Reshaping a nanobody against a helix-turn-helix regulator

A binder at this site had to cover a patch of oily side chains while accommodating the positive and negative charges around it. The site, mostly helical, belonged to a helix-turn-helix transcriptional regulator from Paenibacillaceae, and the binder was a 112-residue nanobody. All structures and binding outcomes here were computational estimates, and none was measured.

Target sequence, possibly one domain of the protein: MNQEVIIFGQVIQRLRKVKNMTQEKLSETANLERTFISYLENGHKVPSLITVFQLANGLGIEASSLIKMVEDEIKRSRKR

Starting nanobody: EVQLVESGGGLVQAGGSLRLSCVASGIIDEDSMMAWYRQPPGNERDWVATIWSSYTDLADSVKGRFTVSRDNAKNTLYLQMNSLEPEDTATYYCWDDEREIWGQGTLVTVSS

Folding the sequences together gives this model.
Amino acid sequence: MNQEVIIFGQVIQRLRKVKNMTQEKLSETANLERTFISYLENGHKVPSLITVFQLANGLGIEASSLIKMVEDEIKRSRKR
Amino acid sequence: EVQLVESGGGLVQAGGSLRLSCVASGIIDEDSMMAWYRQPPGNERDWVATIWSSYTDLADSVKGRFTVSRDNAKNTLYLQMNSLEPEDTATYYCWDDEREIWGQGTLVTVSS
């Protein structure tokens, strides 16, 4: 199981939930299938670069900010 | 056990400013996600602002008027509210995402 993929999915889920967004709502704003979002959040799919941009746009944040948050969370997980 | 306590609410005239504080009673991870929500009278709790590490985000309805910040040395999350409008009247809640806990809320009333 790729740690980066798992943490990416967790970051997406947390950002979505904090904004009171359902997976269905994010699928609409990101122009992605809801089941695909579910797979991404659970770490079952590796996102493409394009998918990362779609998710960032759907969440209303910059893609660079999204990646920075993922990078920071990876660093936090390693400080155990 | 960590508890969150909001303070700084009150009655203010439209156009005024308030600063809300949310103090944690225990150690909070300084890069963790925290957020502000508000619940207008008779309505659902709405997202207002998020801070995660150095990233901040605000709801469209408050951009340019509100600012979210954090002082990790004091375990305190802040919401600076400027140019307040009657529509900002609500109970404001602090949220810690990692622990999934809410504060008890602080009431902000903005009079016209």

Residues are numbered sequentially along each chain, not by an antibody scheme. The target's nonpolar patch comprised Val11, Leu15, Val18, Leu59, Ile61 and Met69. Its charged neighbors included the basic Arg14, Lys19, Lys68 and Arg76 and the acidic Asp72 and Glu73. Each mutant was made from the best design so far and compared with it, and every swap refers to the nanobody.

1. S32H+M33S was flagged as probably binding far more loosely than the starting design. In the nanobody's CDR1 loop, Ser32 had only grazed target Arg76, whereas Met33 had lain against target Arg14, Leu15 and Val18. The mutant could not be placed reliably, so its contacts were unknown. Serine offers little of methionine's nonpolar surface, a plausible cost, but the histidine may also have contributed.

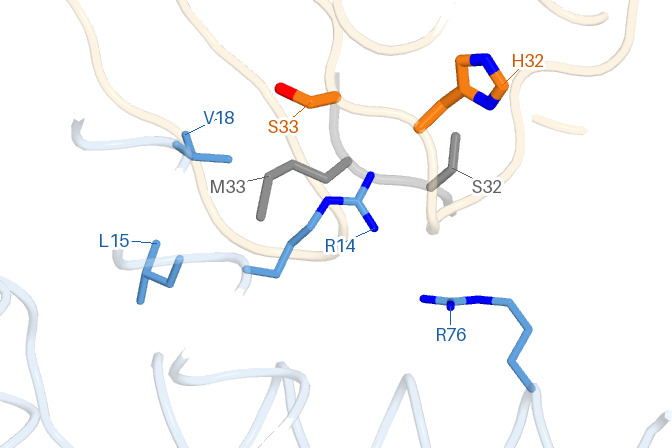
Close-up of M33S and S32H with target Arg14, Leu15, Val18 and Arg76, showing old side chains in gray, new ones in orange and target residues in blue. Throughout, dashed lines are the polar contacts of just the one model drawn; the discussion ignores those that don't recur across predictions.

2. For D29V+E98A, the predicted change in binding was a decrease. The nanobody's Asp29 in CDR1 and Glu98 in CDR3 had each formed a salt bridge with target Arg76, although Glu98 also sat near the like-charged target Glu73. No dependable arrangement of the new complex emerged. Valine and alanine cannot pair with arginine's charge, which may explain the loss, though neither swap was tested alone.

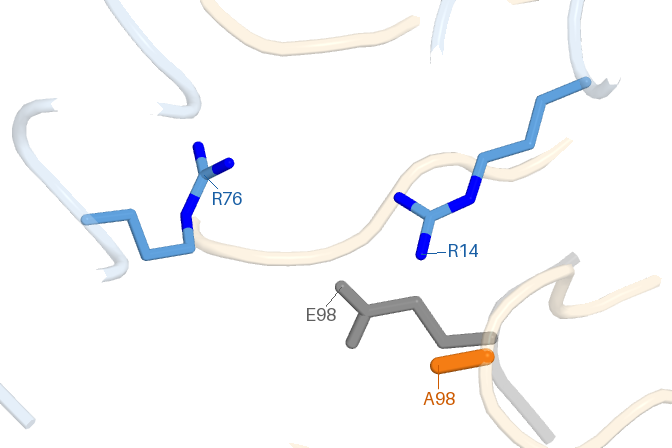
Close-up of E98A with target Arg14 and Arg76.

3. On this prediction, M33F+D57S would make binding much weaker. It replaced the flexible Met33 with a rigid ring and removed the CDR2 carboxylate that had paired with target Lys19. The mutant's position on the target was uncertain. Crowding near target Leu15 and Val18, loss of the salt bridge, or both could have been responsible.

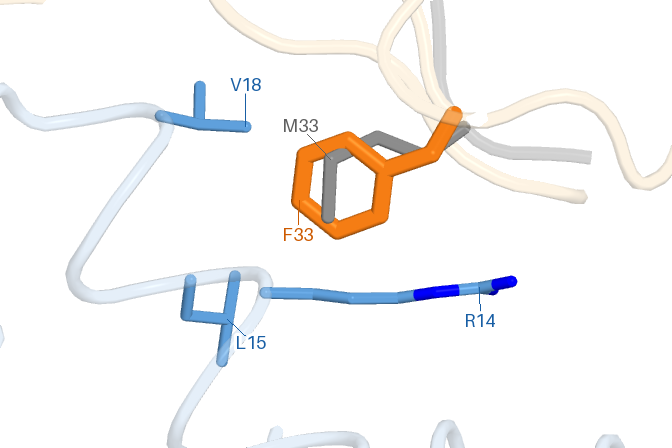
Close-up of M33F with target Arg14, Leu15 and Val18.

4. D31E+E98Q likely disfavored complex formation. In CDR1, Asp31 had simply rested against target Arg76, and the longer Glu31 added a salt bridge and a backbone hydrogen bond to that residue. Neutral Gln98 escaped the repulsion from target Glu73 but gave up its own salt bridge, hardly reaching Arg76. One reading is that a negative charge was worth more at position 98 than a new pairing at 31, but the swaps were not separated.

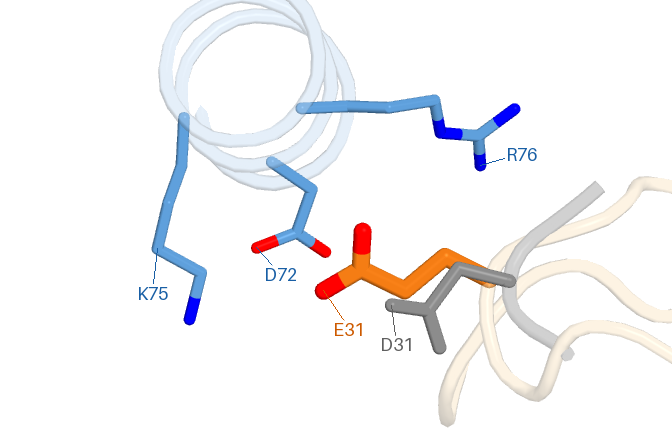
Close-up of D31E with target Asp72, Lys75 and Arg76.

5. Carrying W52Y, the nanobody was probably a weaker binder than the best design so far. Trp52 in CDR2 had spread across target Val11, Arg14, Leu15, Met69 and Glu73, and had hydrogen-bonded to Glu73. Tyrosine retains a ring and a hydrogen-bond donor but covers less area. That may have mattered in this particular background, although the modelled complex was too uncertain to show it.

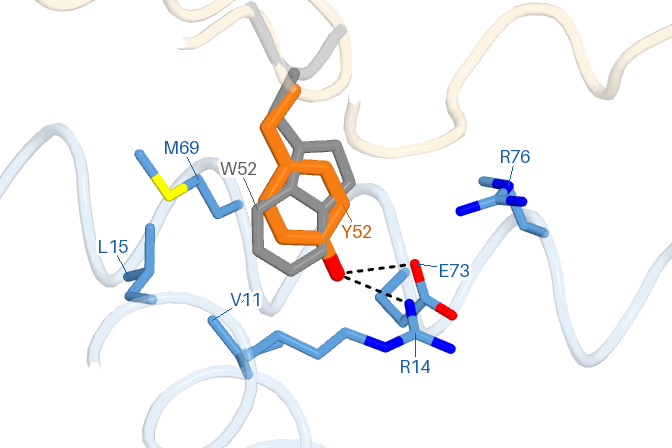
Close-up of W52Y with target Val11, Arg14, Leu15, Met69, Glu73 and Arg76.

6. Against the target, S53I made for a worse binder in the model. The hydroxyl of Ser53, in CDR2, had hydrogen-bonded to target Asp72. Isoleucine's side chain cannot make that bond and would bring hydrocarbon bulk toward a carboxylate. With no trustworthy placement for the mutant, this explanation remained an inference.

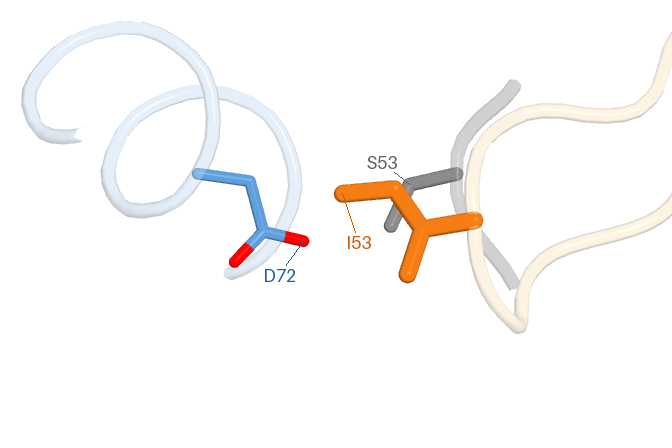
Close-up of S53I with target Asp72.

7. M33N was flagged as probably far looser in binding than the best design so far. Here position 33 changed alone, and the prediction settled on no clear binding mode. Asparagine is shorter than methionine and strongly polar, so it presumably suited target Leu15 and Val18 poorly. Neither nonpolar side chain could replace the hydrogen bonds that an amide gives up on leaving water.

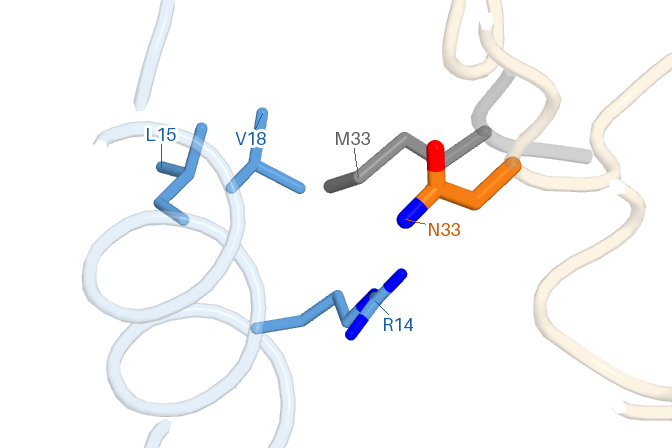
Close-up of M33N with target Arg14, Leu15 and Val18.

8. The computed effect of D31E+Y55W on binding was a decrease. Tyr55 in CDR2 had leaned on target Ile61, Ser65 and Met69, while Asp31 had touched target Arg76. Neither replacement could be located with confidence. Tryptophan may have been too bulky for its spot, but D31E had also been part of mutant 4 and could not be ruled out as a cause.

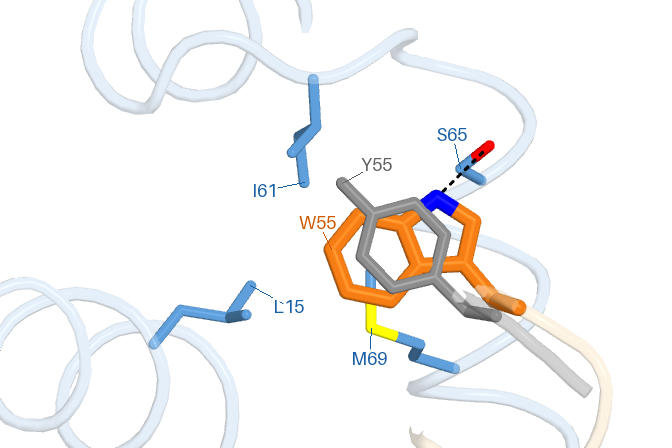
Close-up of Y55W with target Leu15, Ile61, Ser65 and Met69.

9. By the prediction, S53K would weaken binding greatly. Lysine might seem a natural partner for target Asp72, to which Ser53 had hydrogen-bonded, yet no convincing complex resulted. Taken with S53I, this suggested that the position needed a short polar side chain, and that complementary charge could not make up for a poor fit.

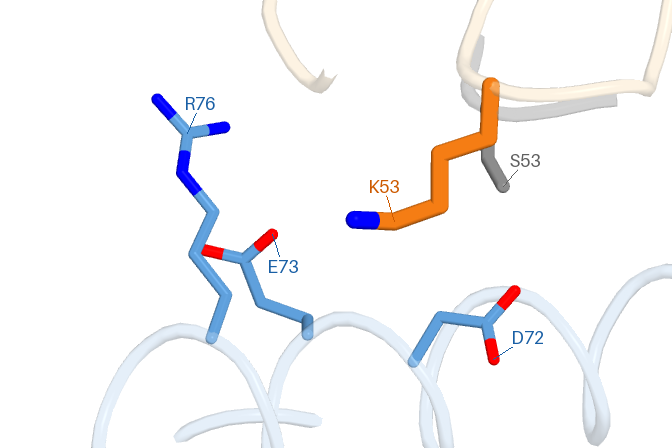
Close-up of S53K with target Asp72, Glu73 and Arg76.

10. Y55I likely favored complex formation by a large margin. Ile55 kept tyrosine's contacts with target Ser65 and Met69 and exchanged Ile61 for Lys68. Nearby, the nanobody's Asp57 came to rest against target Ile61. A compact aliphatic side chain may have let CDR2 settle on the helix more comfortably than a ring did. This mutant became the best design so far.

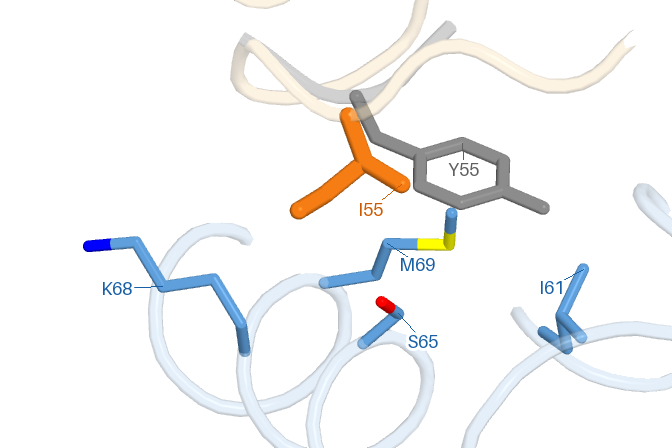
Close-up of Y55I with target Ile61, Ser65, Lys68 and Met69.

11. With M33L, the nanobody was probably about as good a binder as the best design so far. Leu33 still met target Arg14 and Val18 but no longer Leu15, and the framework residue Trp47 lost touch with target Val18. Leucine resembles methionine in size and oiliness, which apparently sufficed despite the missing contacts. Met33 was retained.

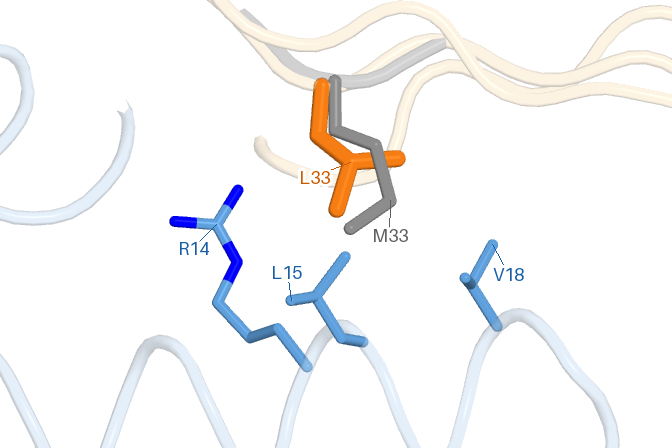
Close-up of M33L with target Arg14, Leu15 and Val18.

12. W52Y, now in the Ile55 background, made for an essentially unchanged binder in the model. Tyr52 kept target Leu15, Met69 and Glu73, including the hydrogen bond, but let go of Val11 and Arg14. Elsewhere, the nanobody's Asp29 settled against target Arg76 and its Asp31 approached the like-charged Asp72, while Ile55 left target Lys68 and Asp57 left target Ile61. The contrast with mutant 5 suggested that Ile55 made the smaller ring tolerable. Trp52 stayed in place.

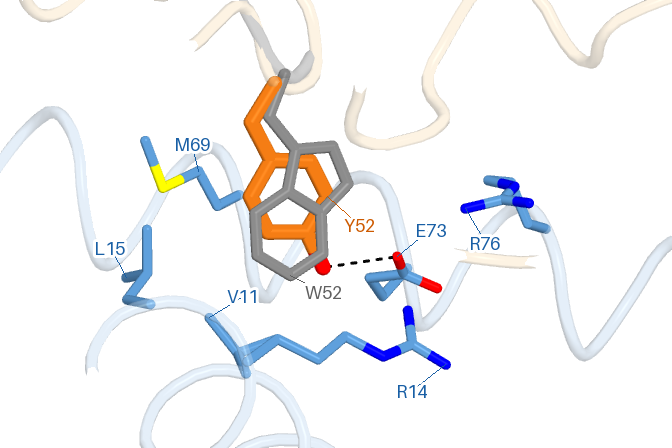
Close-up of W52Y with target Val11, Arg14, Leu15, Met69, Glu73 and Arg76.

13. E98D was flagged as probably indistinguishable in binding from the best design so far. In that design, Glu98 formed salt bridges with target Arg14, Arg76 and Arg80. The shorter Asp98 held on to Arg14 and Arg76 but not Arg80, and the nanobody's Asp31 again drew near target Asp72. Keeping the charge seemed to matter more than keeping the reach. The swap was not adopted.

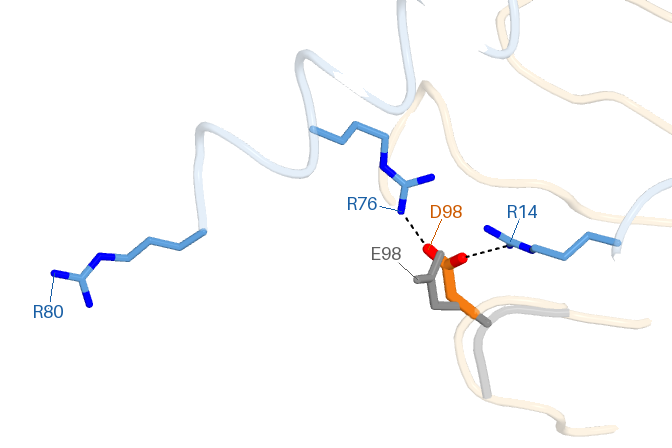
Close-up of E98D with target Arg14, Arg76 and Arg80.

14. For D31Q+D57Y, the predicted change in binding was a steep decrease. Gln31 touched target Arg76 much as aspartate had. Tyr57 kept target Ile61 and added Leu15 and Met69, but it forfeited the salt bridge to Lys19, and the nanobody's Trp47 lost target Val18. As in mutant 3, removing Asp57 coincided with a large loss. This hinted that its charge pair mattered, though a second swap accompanied it each time.

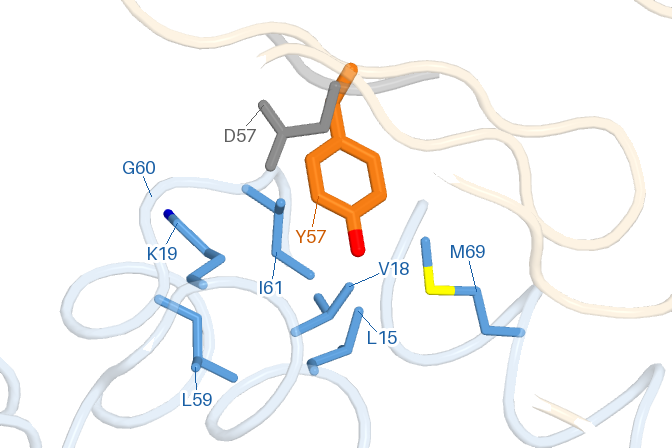
Close-up of D57Y with target Leu15, Val18, Lys19, Ile61 and Met69.

15. On this prediction, W52Y+E98D would make binding stronger. Tyr52 again gave up target Val11 and Arg14 while holding Leu15, Met69 and its hydrogen bond to Glu73. Asp98 bridged target Arg14 and Arg76, lost Arg80 and lay near the like-charged Glu73. The surrounding shifts of mutant 12 recurred, and the nanobody's Asp31 now touched target Asp72. Each swap had been neutral alone in this background, so the gain belonged to the pair, and the contacts did not clearly explain it. Both were carried forward.

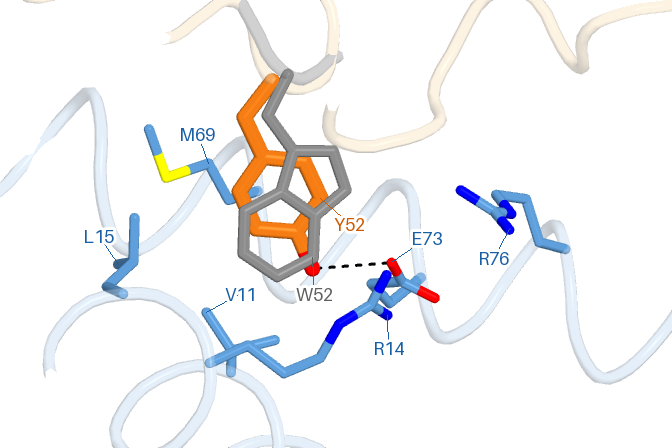
Close-up of W52Y with target Val11, Arg14, Leu15, Met69, Glu73 and Arg76.

16. E100K likely favored complex formation. Glu100 in CDR3 had made no consistent contact with the target, and Lys100 merely came near target Arg14, a like charge that should repel it. The contacts therefore did not account for the gain. An indirect effect on the nanobody's acidic CDR3 loop was conceivable but not demonstrated. The mutant became the best design so far.

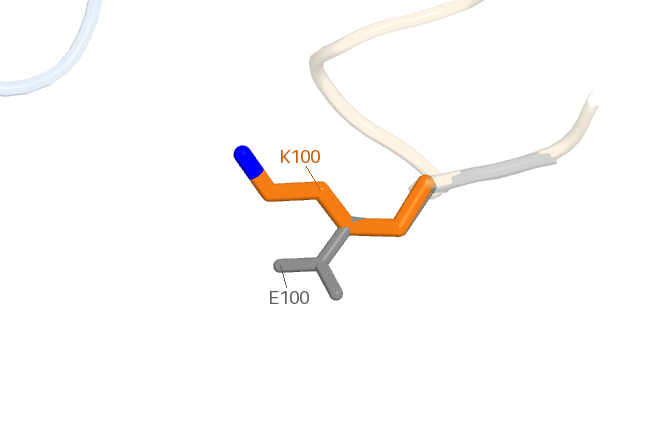
Close-up of E100K, with no target residue near enough to be drawn.

17. Carrying M33I, the nanobody was probably a far weaker binder than the best design so far. Ile33 kept target Arg14 but traded Leu15 and Val18 for Met69. The nanobody's Asp29 lost target Arg76, salt bridge included, and its Tyr52 lost target Leu15. New hydrogen bonds from Arg45's backbone to target Asn20 and from Tyr52 to target Asp72 did not compensate, nor did Thr50 meeting target Val18. Since leucine had been tolerated in an earlier background, isoleucine's branch next to the backbone may have been what unsettled the fit.

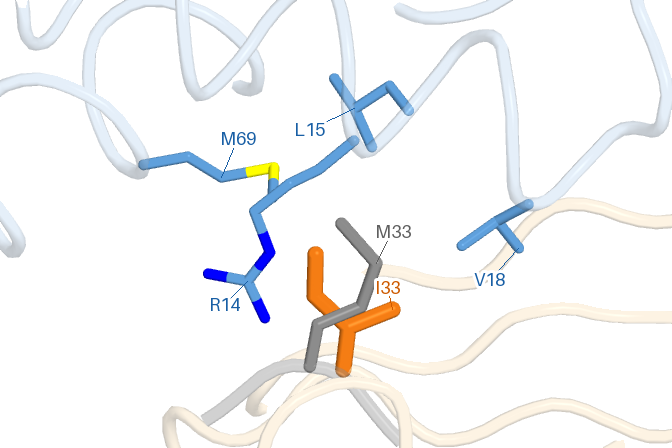
Close-up of M33I with target Arg14, Leu15, Val18 and Met69.

The best design overall was mutant 16, which combined W52Y+Y55I+E98D+E100K. It was predicted to bind far better than the starting nanobody, with a confidently modelled interface.

Final nanobody: EVQLVESGGGLVQAGGSLRLSCVASGIIDEDSMMAWYRQPPGNERDWVATIYSSITDLADSVKGRFTVSRDNAKNTLYLQMNSLEPEDTATYYCWDDDRKIWGQGTLVTVSS

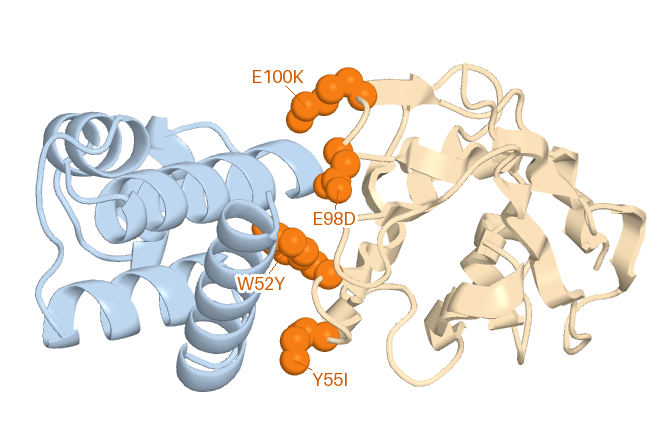
The whole final complex, with the target in pale blue, the nanobody in pale orange and the side chains that differ from the start as orange spheres.

For this target, the predictions favored a well-fitted nonpolar center on the binder. Position 33 called for methionine, or leucine, against target Arg14 and Val18. Position 55 did best with a compact isoleucine on target Ser65 and Met69, the largest predicted gain. Position 52 carried a ring that covered target Leu15 and Met69 and hydrogen-bonded to Glu73, with tyrosine preferred only alongside Ile55 and Asp98. Position 53 suited a small hydroxyl facing target Asp72. The framework's Tyr37 and Trp47 met target Val18 and Lys19 respectively, but were never varied.

Around that center, the predictions favored keeping the binder's acids opposite the target's bases: Asp29 with Arg76, Asp57 with Lys19, and Asp98 with Arg14 and Arg76. That evidence came largely from double swaps, and Asp97, which paired with target Arg14, went untested. Lysine was preferred to glutamate at binder position 100, for reasons that stayed unclear. The predictions argued against asparagine or isoleucine at 33 and larger side chains at 53 and, less certainly, against a ring at 33, tryptophan at 55 or neutralizing the acids that formed salt bridges.